The target was an ABC transporter from Corynebacterium, or possibly a single domain of one. The site was a patch built mostly from helices and loops, where hydrophobic side chains lie alongside several arginines.

Target sequence: MIDVHRISKSYGSKSVVRGMSVRLRDGEVTCLLGPNGAGKSTLLSAMAGLIPVDSGRILVDGASLRASRNPLRAVSSVLDRDAVHPARTARAHLRWVARCCGMPLSRADALLSLVGLQDVAGKRAESFSLGMRQRLAVAAALMPDAQNLLLDEPINGLDVDGIMWMRELFSHLASMGRCVVVSSHLLSEVEKVADRVLIIGGGKVLADGGVEELNSEYGDLEKAYVALTRSAVRYGKVASSCS

The starting design, a 76-residue minibinder: MIDEIFDELDDIVEENMKKGAESYEELYRNIEREFNRFLKKFKEKHPEFADIAEDIVAWFLSFIKKKRRIFFGDDN

In silico complex, binder last:
């Protein structure tokens, strides 16, 4: 479970996160919905411990990550920093990740099977499609068996089979009691996977509720998104998130 | 040659994990130090493959530095 208490983050004069407070719950898939530049990636990076915040605090399972005796078991993420070396085989990469996490090397083969890469485990990552690389990144993020899993745009660019597989994975992890947090700008995919939706715009949380609750209040999630983001558009350029 | 570089970096990690350290911070610092030592020796012995070795070691160091940052914060 992740508790975010009034965090703010600026880059120079640009205020990206503006007093944001949220709770990300165990046993749920929570989707961060909003345009690019709304603060989603900054929020994810702060919760993962990859960037400092300017004010406020973040508690992971009731404590700061710096106070955790085992931060690897607290939070794991699929962000833009987990790329595999192109000359590395998938198996060698996951065995490397296992070594770094103090996990048995046999866990690398188990995770390859879990993500459906067992038949290409000996192939170099340079031969992988985007979907195969994404599955490998997810396998690496699952290695430490963390309570909280954070994924930034994990379904972007996947084919239908990849999207369905990813949704089933998120639901499974949540059913096991994990806290699963997924960013997306794809409204239709959020409706299919989310237990809870955070609509984010202008560095703020504009809505926080279940999909059915938001549908009841606004008619559907698209109407909620449009209604709430019209008054919160910080930059006229956020429309590129719909492409 | 690439596989030999990978094998050496994997062995460095394996040996450090077996030996352990008093803390995770010390463990990762030991690994980073040994990666840099390997790179220096390799470049002296195989100058024709220096660029490849630098690229591979940079990938390994990036992963270790990310893990260290999560545990111990930014170096500031």
């Amino acid at each position: 479970m992740i508790d975010v208490h009034r965090i703010s983050k600026s880059y120079g004069s640009k205020s990206v996160v503006r007093g944001m407070s949220v709770r990300l719950r165990d046993g749920e898939v929570t989707c961060l919905l909003g345009p690019n530049g709304a603060g989603k990636s900054t929020l994810l990076s702060a919760m993962a411990g990859l960037i400092p915040v300017d004010s406020g605090r973040i508690l992971v399972d009731g404590a700061s990550l710096r106070a955790s005796r085992n931060p690897l078991r607290a939070v794991s993420s699929v962000l833009d920093r987990d790329a595999v070396h192109p000359a590395r085989t998938a198996r060698a990469h996951l065995r490397w990740v296992a070594r770094c996490c103090g996990m048995p090397l046999s866990r690398a083969d188990a995770l390859l099977s879990l993500v459906g890469l067992q038949d290409v485990a000996g192939k170099r990552a340079e031969s992988f499609s985007l979907g195969m690389r994404q599955r490998l990144a997810v396998a690496a993020a699952l290695m430490p068996d963390a309570q909280n899993l954070l994924l930034d745009e994990p379904i972007n660019g996947l084919d239908v089979d990849g999207i369905m597989w990813m949704r089933e994975l998120f639901s499974h992890l949540a059913s096991m009691g994990r806290c699963v947090v997924v960013s997306s700008h794809l409204l239709s995919e959020v409706e299919k996977v989310a237990d809870r939706v955070l609509i984010i715009g202008g560095g703020k949380v504009l809505a926080d509720g279940g999909v059915e609750e938001l549908n009841s209040e606004y008619g559907d999630l698209e109407k909620a998104y449009v209604a709430l983001t019209r008054s919160a558009v910080r930059y006229g350029k956020v429309a590129s998130s719909c492409s | 040659m690439i596989d030999e570089i990978f094998d050496e970096l994997d062995d460095i990690v394996e040996e450090n994990m077996k030996k352990g350290a008093e803390s995770y911070e010390e463990l990762y610092r030991n690994i980073e130090r040994e990666f840099n030592r390997f790179l220096k020796k390799f470049k002296e012995k195989h100058p024709e493959f220096a660029d490849i070795a630098e690229d591979i070691v940079a990938w390994f160091l990036s992963f270790i530095k990310k893990k260290r940052r999560i545990f111990f914060g930014d170096d500031n």

Every structure and binding effect described here was predicted by computation, and none was measured.

The binder met the target mainly through its first and third helices and the loop after them. The first helix offered acidic side chains to the target's Arg88 and Arg99, the third lay against its His85 and Trp96, and the loop reached its Leu50, Pro71 and Leu72. Each mutant was built on the current lead, the best design up to that point, and compared with it.

With D55L applied, predicted binding to the target was sharply reduced. The binder's Asp55, in the third helix, had formed a hydrogen bond with the target's His85. Leucine's side chain cannot make that bond, which may explain the loss, although the mutant could not be placed on the target reliably.

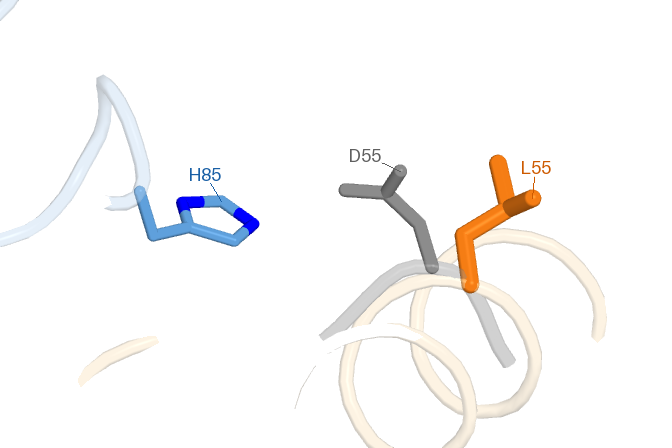
D55L beside the target's His85, with the old side chain in gray, the new one in orange and the target residue in blue. Dashes in these pictures mark polar contacts in a single prediction; the discussion ignores those that don't recur across predictions.

D11E seemed to leave computed affinity about where it was. Neither aspartate nor the longer glutamate kept a steady contact with the target from this position in the first helix, and the charge was unchanged. The starting design remained the current lead.

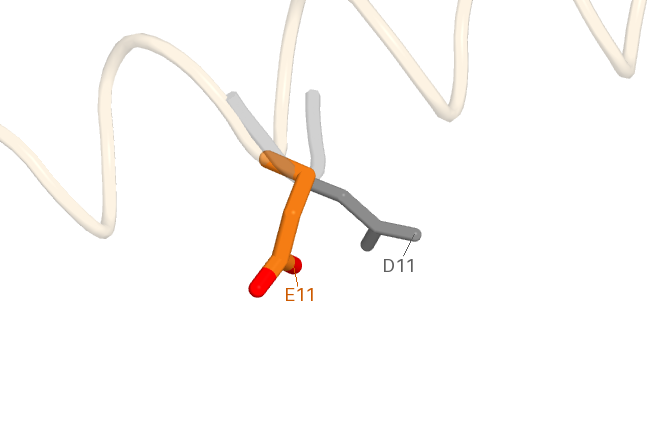
D11E, with no target residue near enough to be drawn.

In the presence of I56K, modelled binding appeared greatly diminished. Ile56, in the binder's third helix, had rested against the target's His85. The lysine mutant had no dependable bound structure, but a flexible, charged side chain is plausibly a poor substitute for a compact hydrophobic one there.

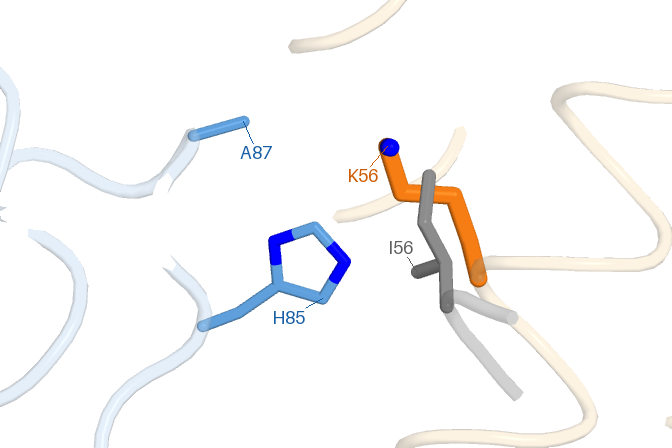
I56K with the target's His85 and Ala87.

The F63L substitution reduced predicted affinity. From the third helix, the binder's Phe63 had covered the target's Trp96, Val97 and Cys100. Leucine is also hydrophobic but lacks the broad, flat ring, so it may have filled this space less well. Where the mutant sat was uncertain.

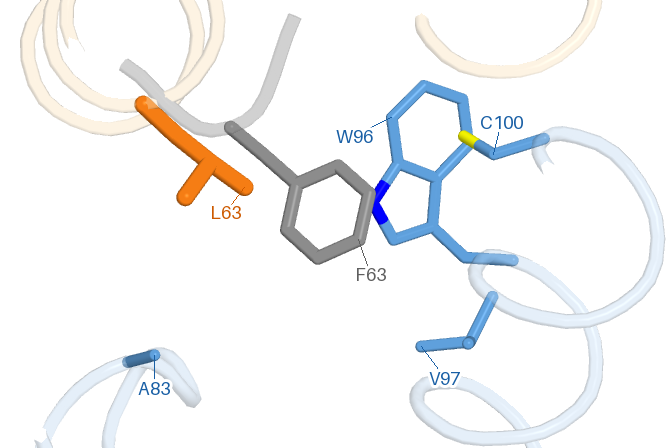
F63L among the target's Ala83, Trp96, Val97 and Cys100.

The modelled grip of the S62Y variant on the target loosened. Ser62, also in the third helix, had made no lasting contact with the target, and the mutant settled into no clear binding arrangement, so the contacts offer no explanation.

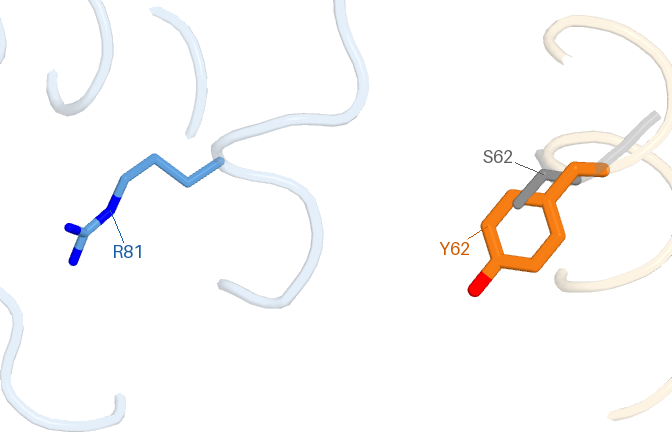
S62Y near the target's Arg81.

On this prediction, F72H would make binding little different. The binder's Phe72, in the loop, had a backbone hydrogen bond with the target's Arg66, which histidine only grazed. Meanwhile the binder's Lys66 switched its salt bridge from the target's Asp82 to Asp80, and its Ile70 left the target's Leu50. The substitution was not kept.

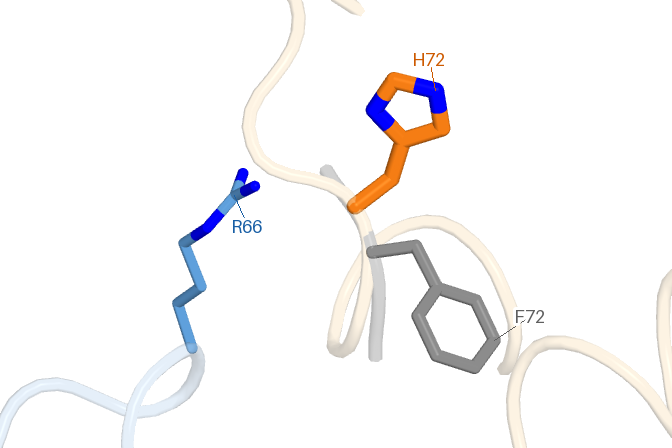
F72H next to the target's Arg66.

With I56F applied, binding was expected to be weaker. The packing of the binder's Ile56 on the target's His85 gave way to an uncertain placement of the whole binder. Phenylalanine kept the position hydrophobic, so its bulk or shape may have been the difficulty.

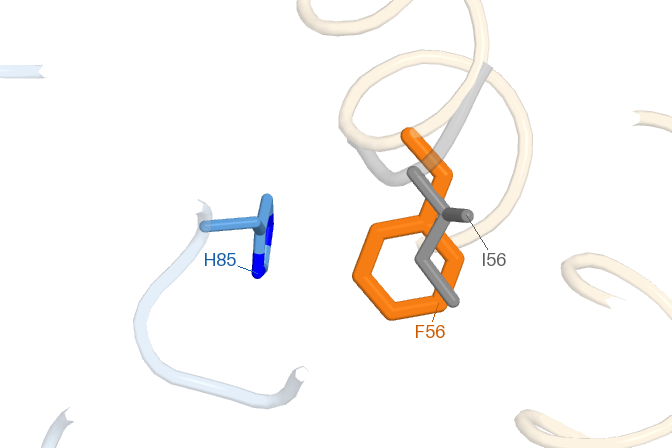
I56F beside the target's His85.

R69Y appeared to leave predicted affinity higher. In the binder's loop, Arg69 had only brushed the target's Gly49 and Leu50, whereas tyrosine lay against Ala48, Gly49, Leu65 and Pro71. An aromatic ring probably suits that largely nonpolar patch better than a charged group does.

The binder also shifted. Its Asp10 gained packing and a hydrogen bond with the target's Trp96, and its Glu14 packed against the target's Arg99 as its Val13 and Met17 drew away from that residue. Its Tyr28 lost a hydrogen bond to the backbone of the target's Cys100. This mutant became the current lead.

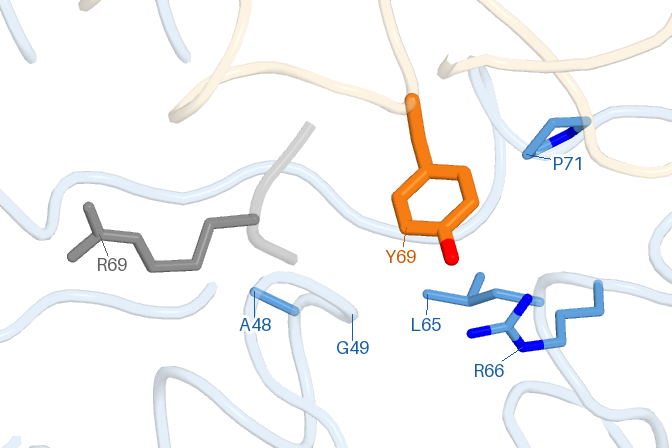
R69Y with the target's Ala48, Gly49, Leu65, Arg66 and Pro71, the old binder overlaid on the new pose.

In the presence of E14Y, computed binding was diminished. Glu14, in the binder's first helix, had packed against the target's Trp96 and Arg99 and formed a salt bridge with the arginine. Tyrosine kept only the packing on Arg99. The binder's Asp10 also lost its bridge to that arginine, and although Asp11 gained one, it apparently did not compensate.

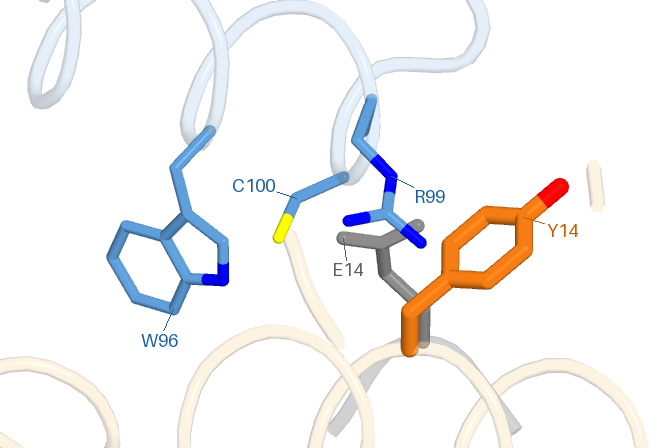
E14Y with the target's Trp96, Arg99 and Cys100.

The K66L substitution enhanced predicted affinity. In the current lead, Lys66 of the third helix had lain against the target's Asp80 and formed a salt bridge with it, while leucine made only glancing contact with the target's Leu50, Ser77 and Asp80. The binder's Phe63 and Tyr69 also lost touch with the target's Ala83 and Gly49, respectively. These contacts do not account for the gain, but K66L was carried forward.

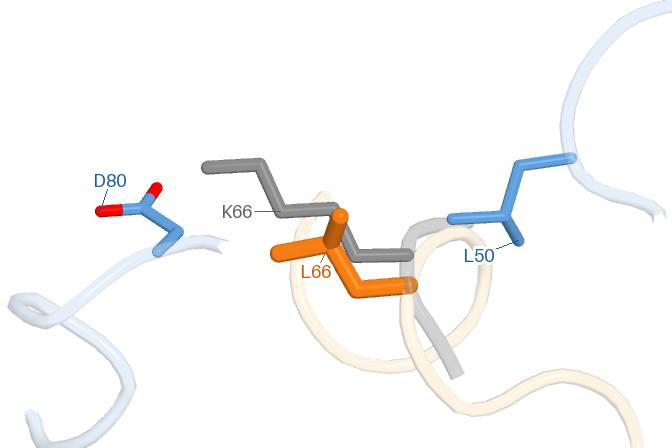
K66L near the target's Leu50 and Asp80.

The predicted grip of the M17W variant loosened considerably. Like the methionine it replaced in the first helix, tryptophan touched the target's Cys100. The binder's Leu66 gained contact with the target's Leu50, but its Asp10 lost the salt bridge to Arg99, its Val13 left Trp96 and its Ile70 left Cys101. The large, rigid ring may have pushed these partners apart.

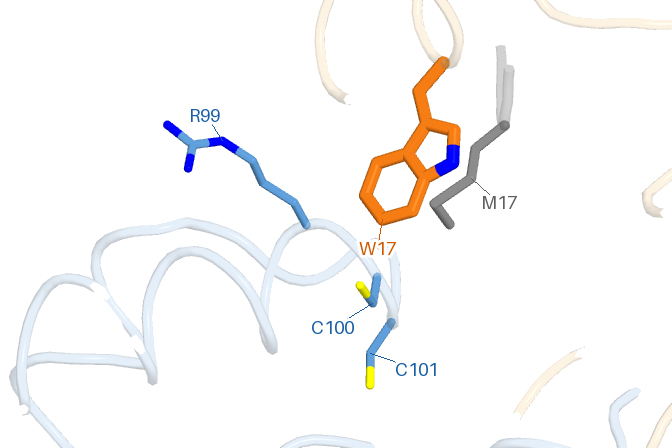
M17W with the target's Arg99, Cys100 and Cys101.

By this prediction, I56V would make binding weaker. Valine still packed against the target's His85, and the binder's Phe63 regained the target's Ala83, so no lost contact explains the result. With one carbon fewer than isoleucine, valine perhaps fitted less snugly.

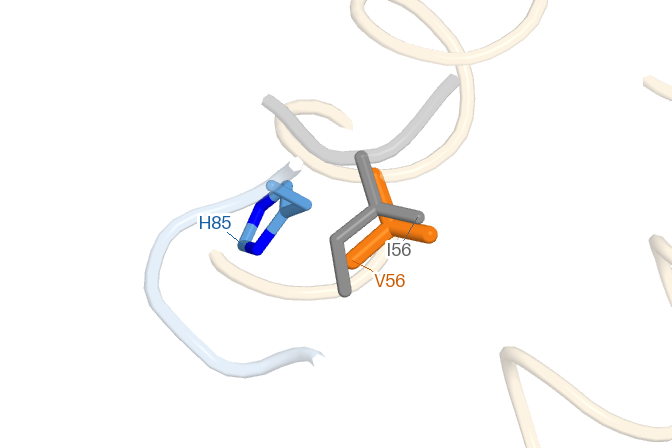
I56V against the target's His85.

With Y69V applied, modelled binding fell steeply. In the current lead, the binder's Tyr69 had been resting on the target's Val75, and valine touched both that residue and the target's Pro71. The contacts alone do not explain the fall, though a small side chain would bury less of the patch than a ring.

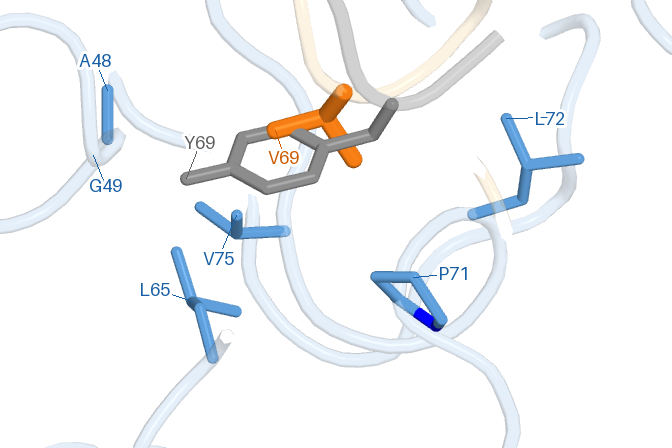
Y69V among the target's Ala48, Gly49, Leu65, Pro71, Leu72 and Val75.

I56N seemed to leave computed affinity much lower. Asparagine kept the packing on the target's His85 and added a hydrogen bond to it, but the binder shifted and its Asp55 lost its own bond to that histidine. The binder's Asp10 gave up its contacts with the target's Trp96 and packed on Arg99, while its Phe60 and Ile64 picked up the target's Arg88 and Trp96, respectively. Taken with lysine, phenylalanine and valine, this suggested that position 56 needs both the hydrophobicity and the shape of isoleucine.

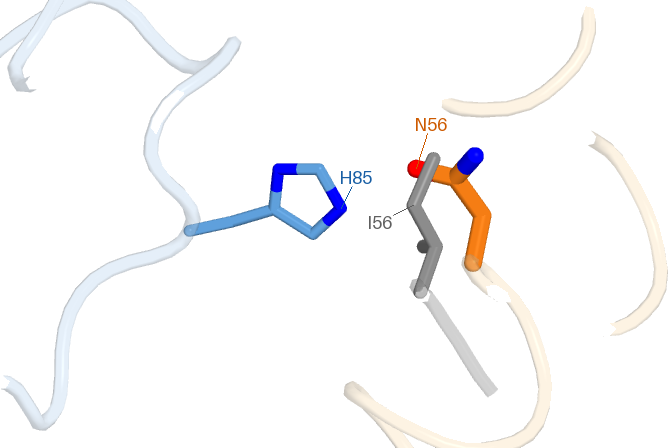
I56N beside the target's His85.

In the presence of K67H, predicted binding was enhanced. Lys67, in the binder's loop, had formed a hydrogen bond with the backbone of the target's Ser77, and histidine merely skimmed that residue. Nothing in the contacts explains the improvement. The mutant took over as the current lead.

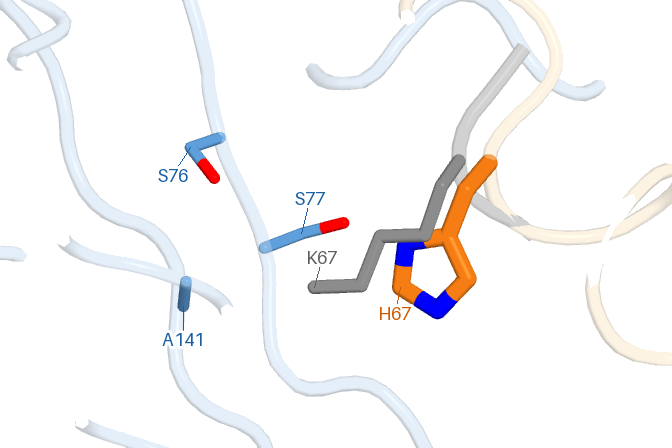
K67H with the target's Ser76, Ser77 and Ala141.

The F63Y and D75H substitutions, made together, raised predicted affinity. The binder's Tyr63 packed against the target's His93 and Trp96, just as phenylalanine had in the current lead. In the binder's loop, Asp75 had held no steady contact, whereas His75 lay against the target's Leu72 and Cys101 and formed a hydrogen bond with the backbone of Cys100. The binder's Trp59 also gained a hydrogen bond to the backbone of the target's Ala83. Neither substitution was tried alone, so the credit cannot be divided, and both were kept.

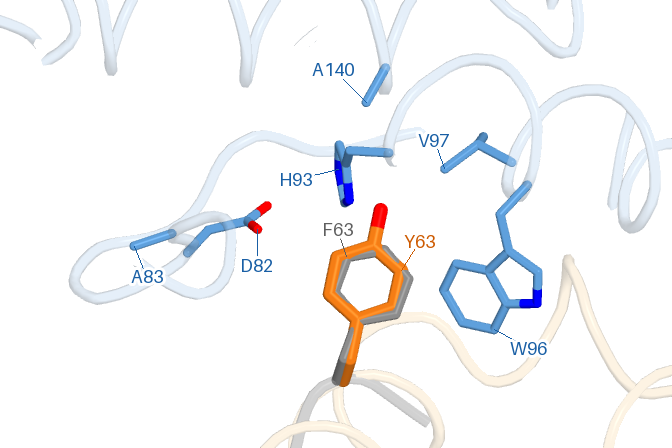
F63Y, one of the paired substitutions, with the target's Ala83, His93, Trp96 and Val97.

The computed grip of the F71I variant slackened. From the loop, the binder's Phe71 had packed against the target's Trp96 and Cys100, and isoleucine kept no steady contact. The binder's Ile70 and His75 both came off the target's Leu72, and His75 lost its hydrogen bond to Cys100. The ring had probably helped hold this stretch of loop in place.

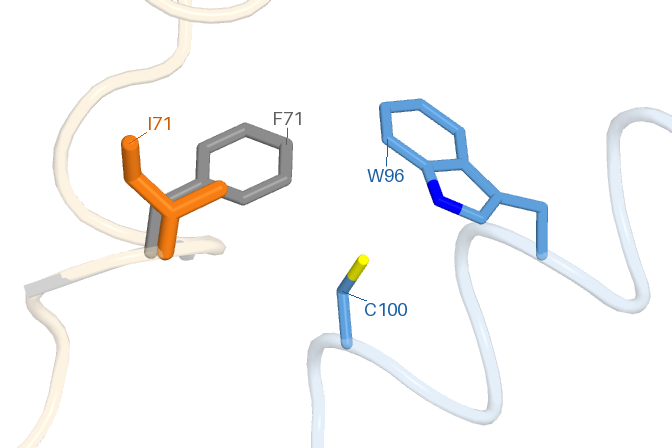
F71I with the target's Trp96 and Cys100.

The best design overall carried R69Y, K66L, K67H, F63Y and D75H. It was predicted to bind far better than the starting design, with a confidently modelled interface.

Final sequence: MIDEIFDELDDIVEENMKKGAESYEELYRNIEREFNRFLKKFKEKHPEFADIAEDIVAWFLSYIKLHRYIFFGDHN

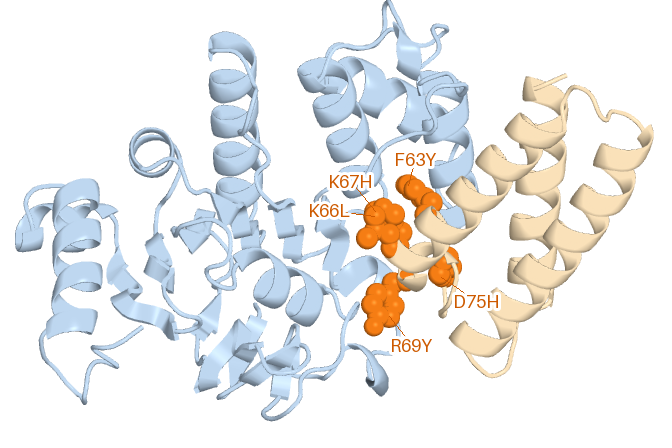
The final complex, with the target in pale blue, the binder in pale orange and the side chains that differ from the start as orange spheres.

For this target, the predictions favored a binder that surrounds the target's Trp96 with aromatic rings, supplied here by Trp59, Phe60, Tyr63 and Phe71. Trading the ring at binder position 63 or 71 for an aliphatic side chain weakened modelled binding. The target's His85 was best met by isoleucine at 56 and a hydrogen-bonding aspartate at 55, with the binder's Phe6 alongside. The target's Arg88 and Arg99 were matched by the binder's acidic Asp10 and Glu14.

In the binder's loop, the predictions preferred tyrosine at 69, against the target's Leu65 and Pro71, to either arginine or valine. They also favored leucine at 66 and histidine at 67 over lysine, for reasons the contacts left unclear. Histidine at 75 reached the target's Leu72, Cys100 and Cys101, but was supported only in combination with Tyr63.

The changes they disfavored were added bulk at binder positions 17 and 62, loss of the acid at 14 or 55, and every replacement tried for Ile56, especially the polar and charged ones.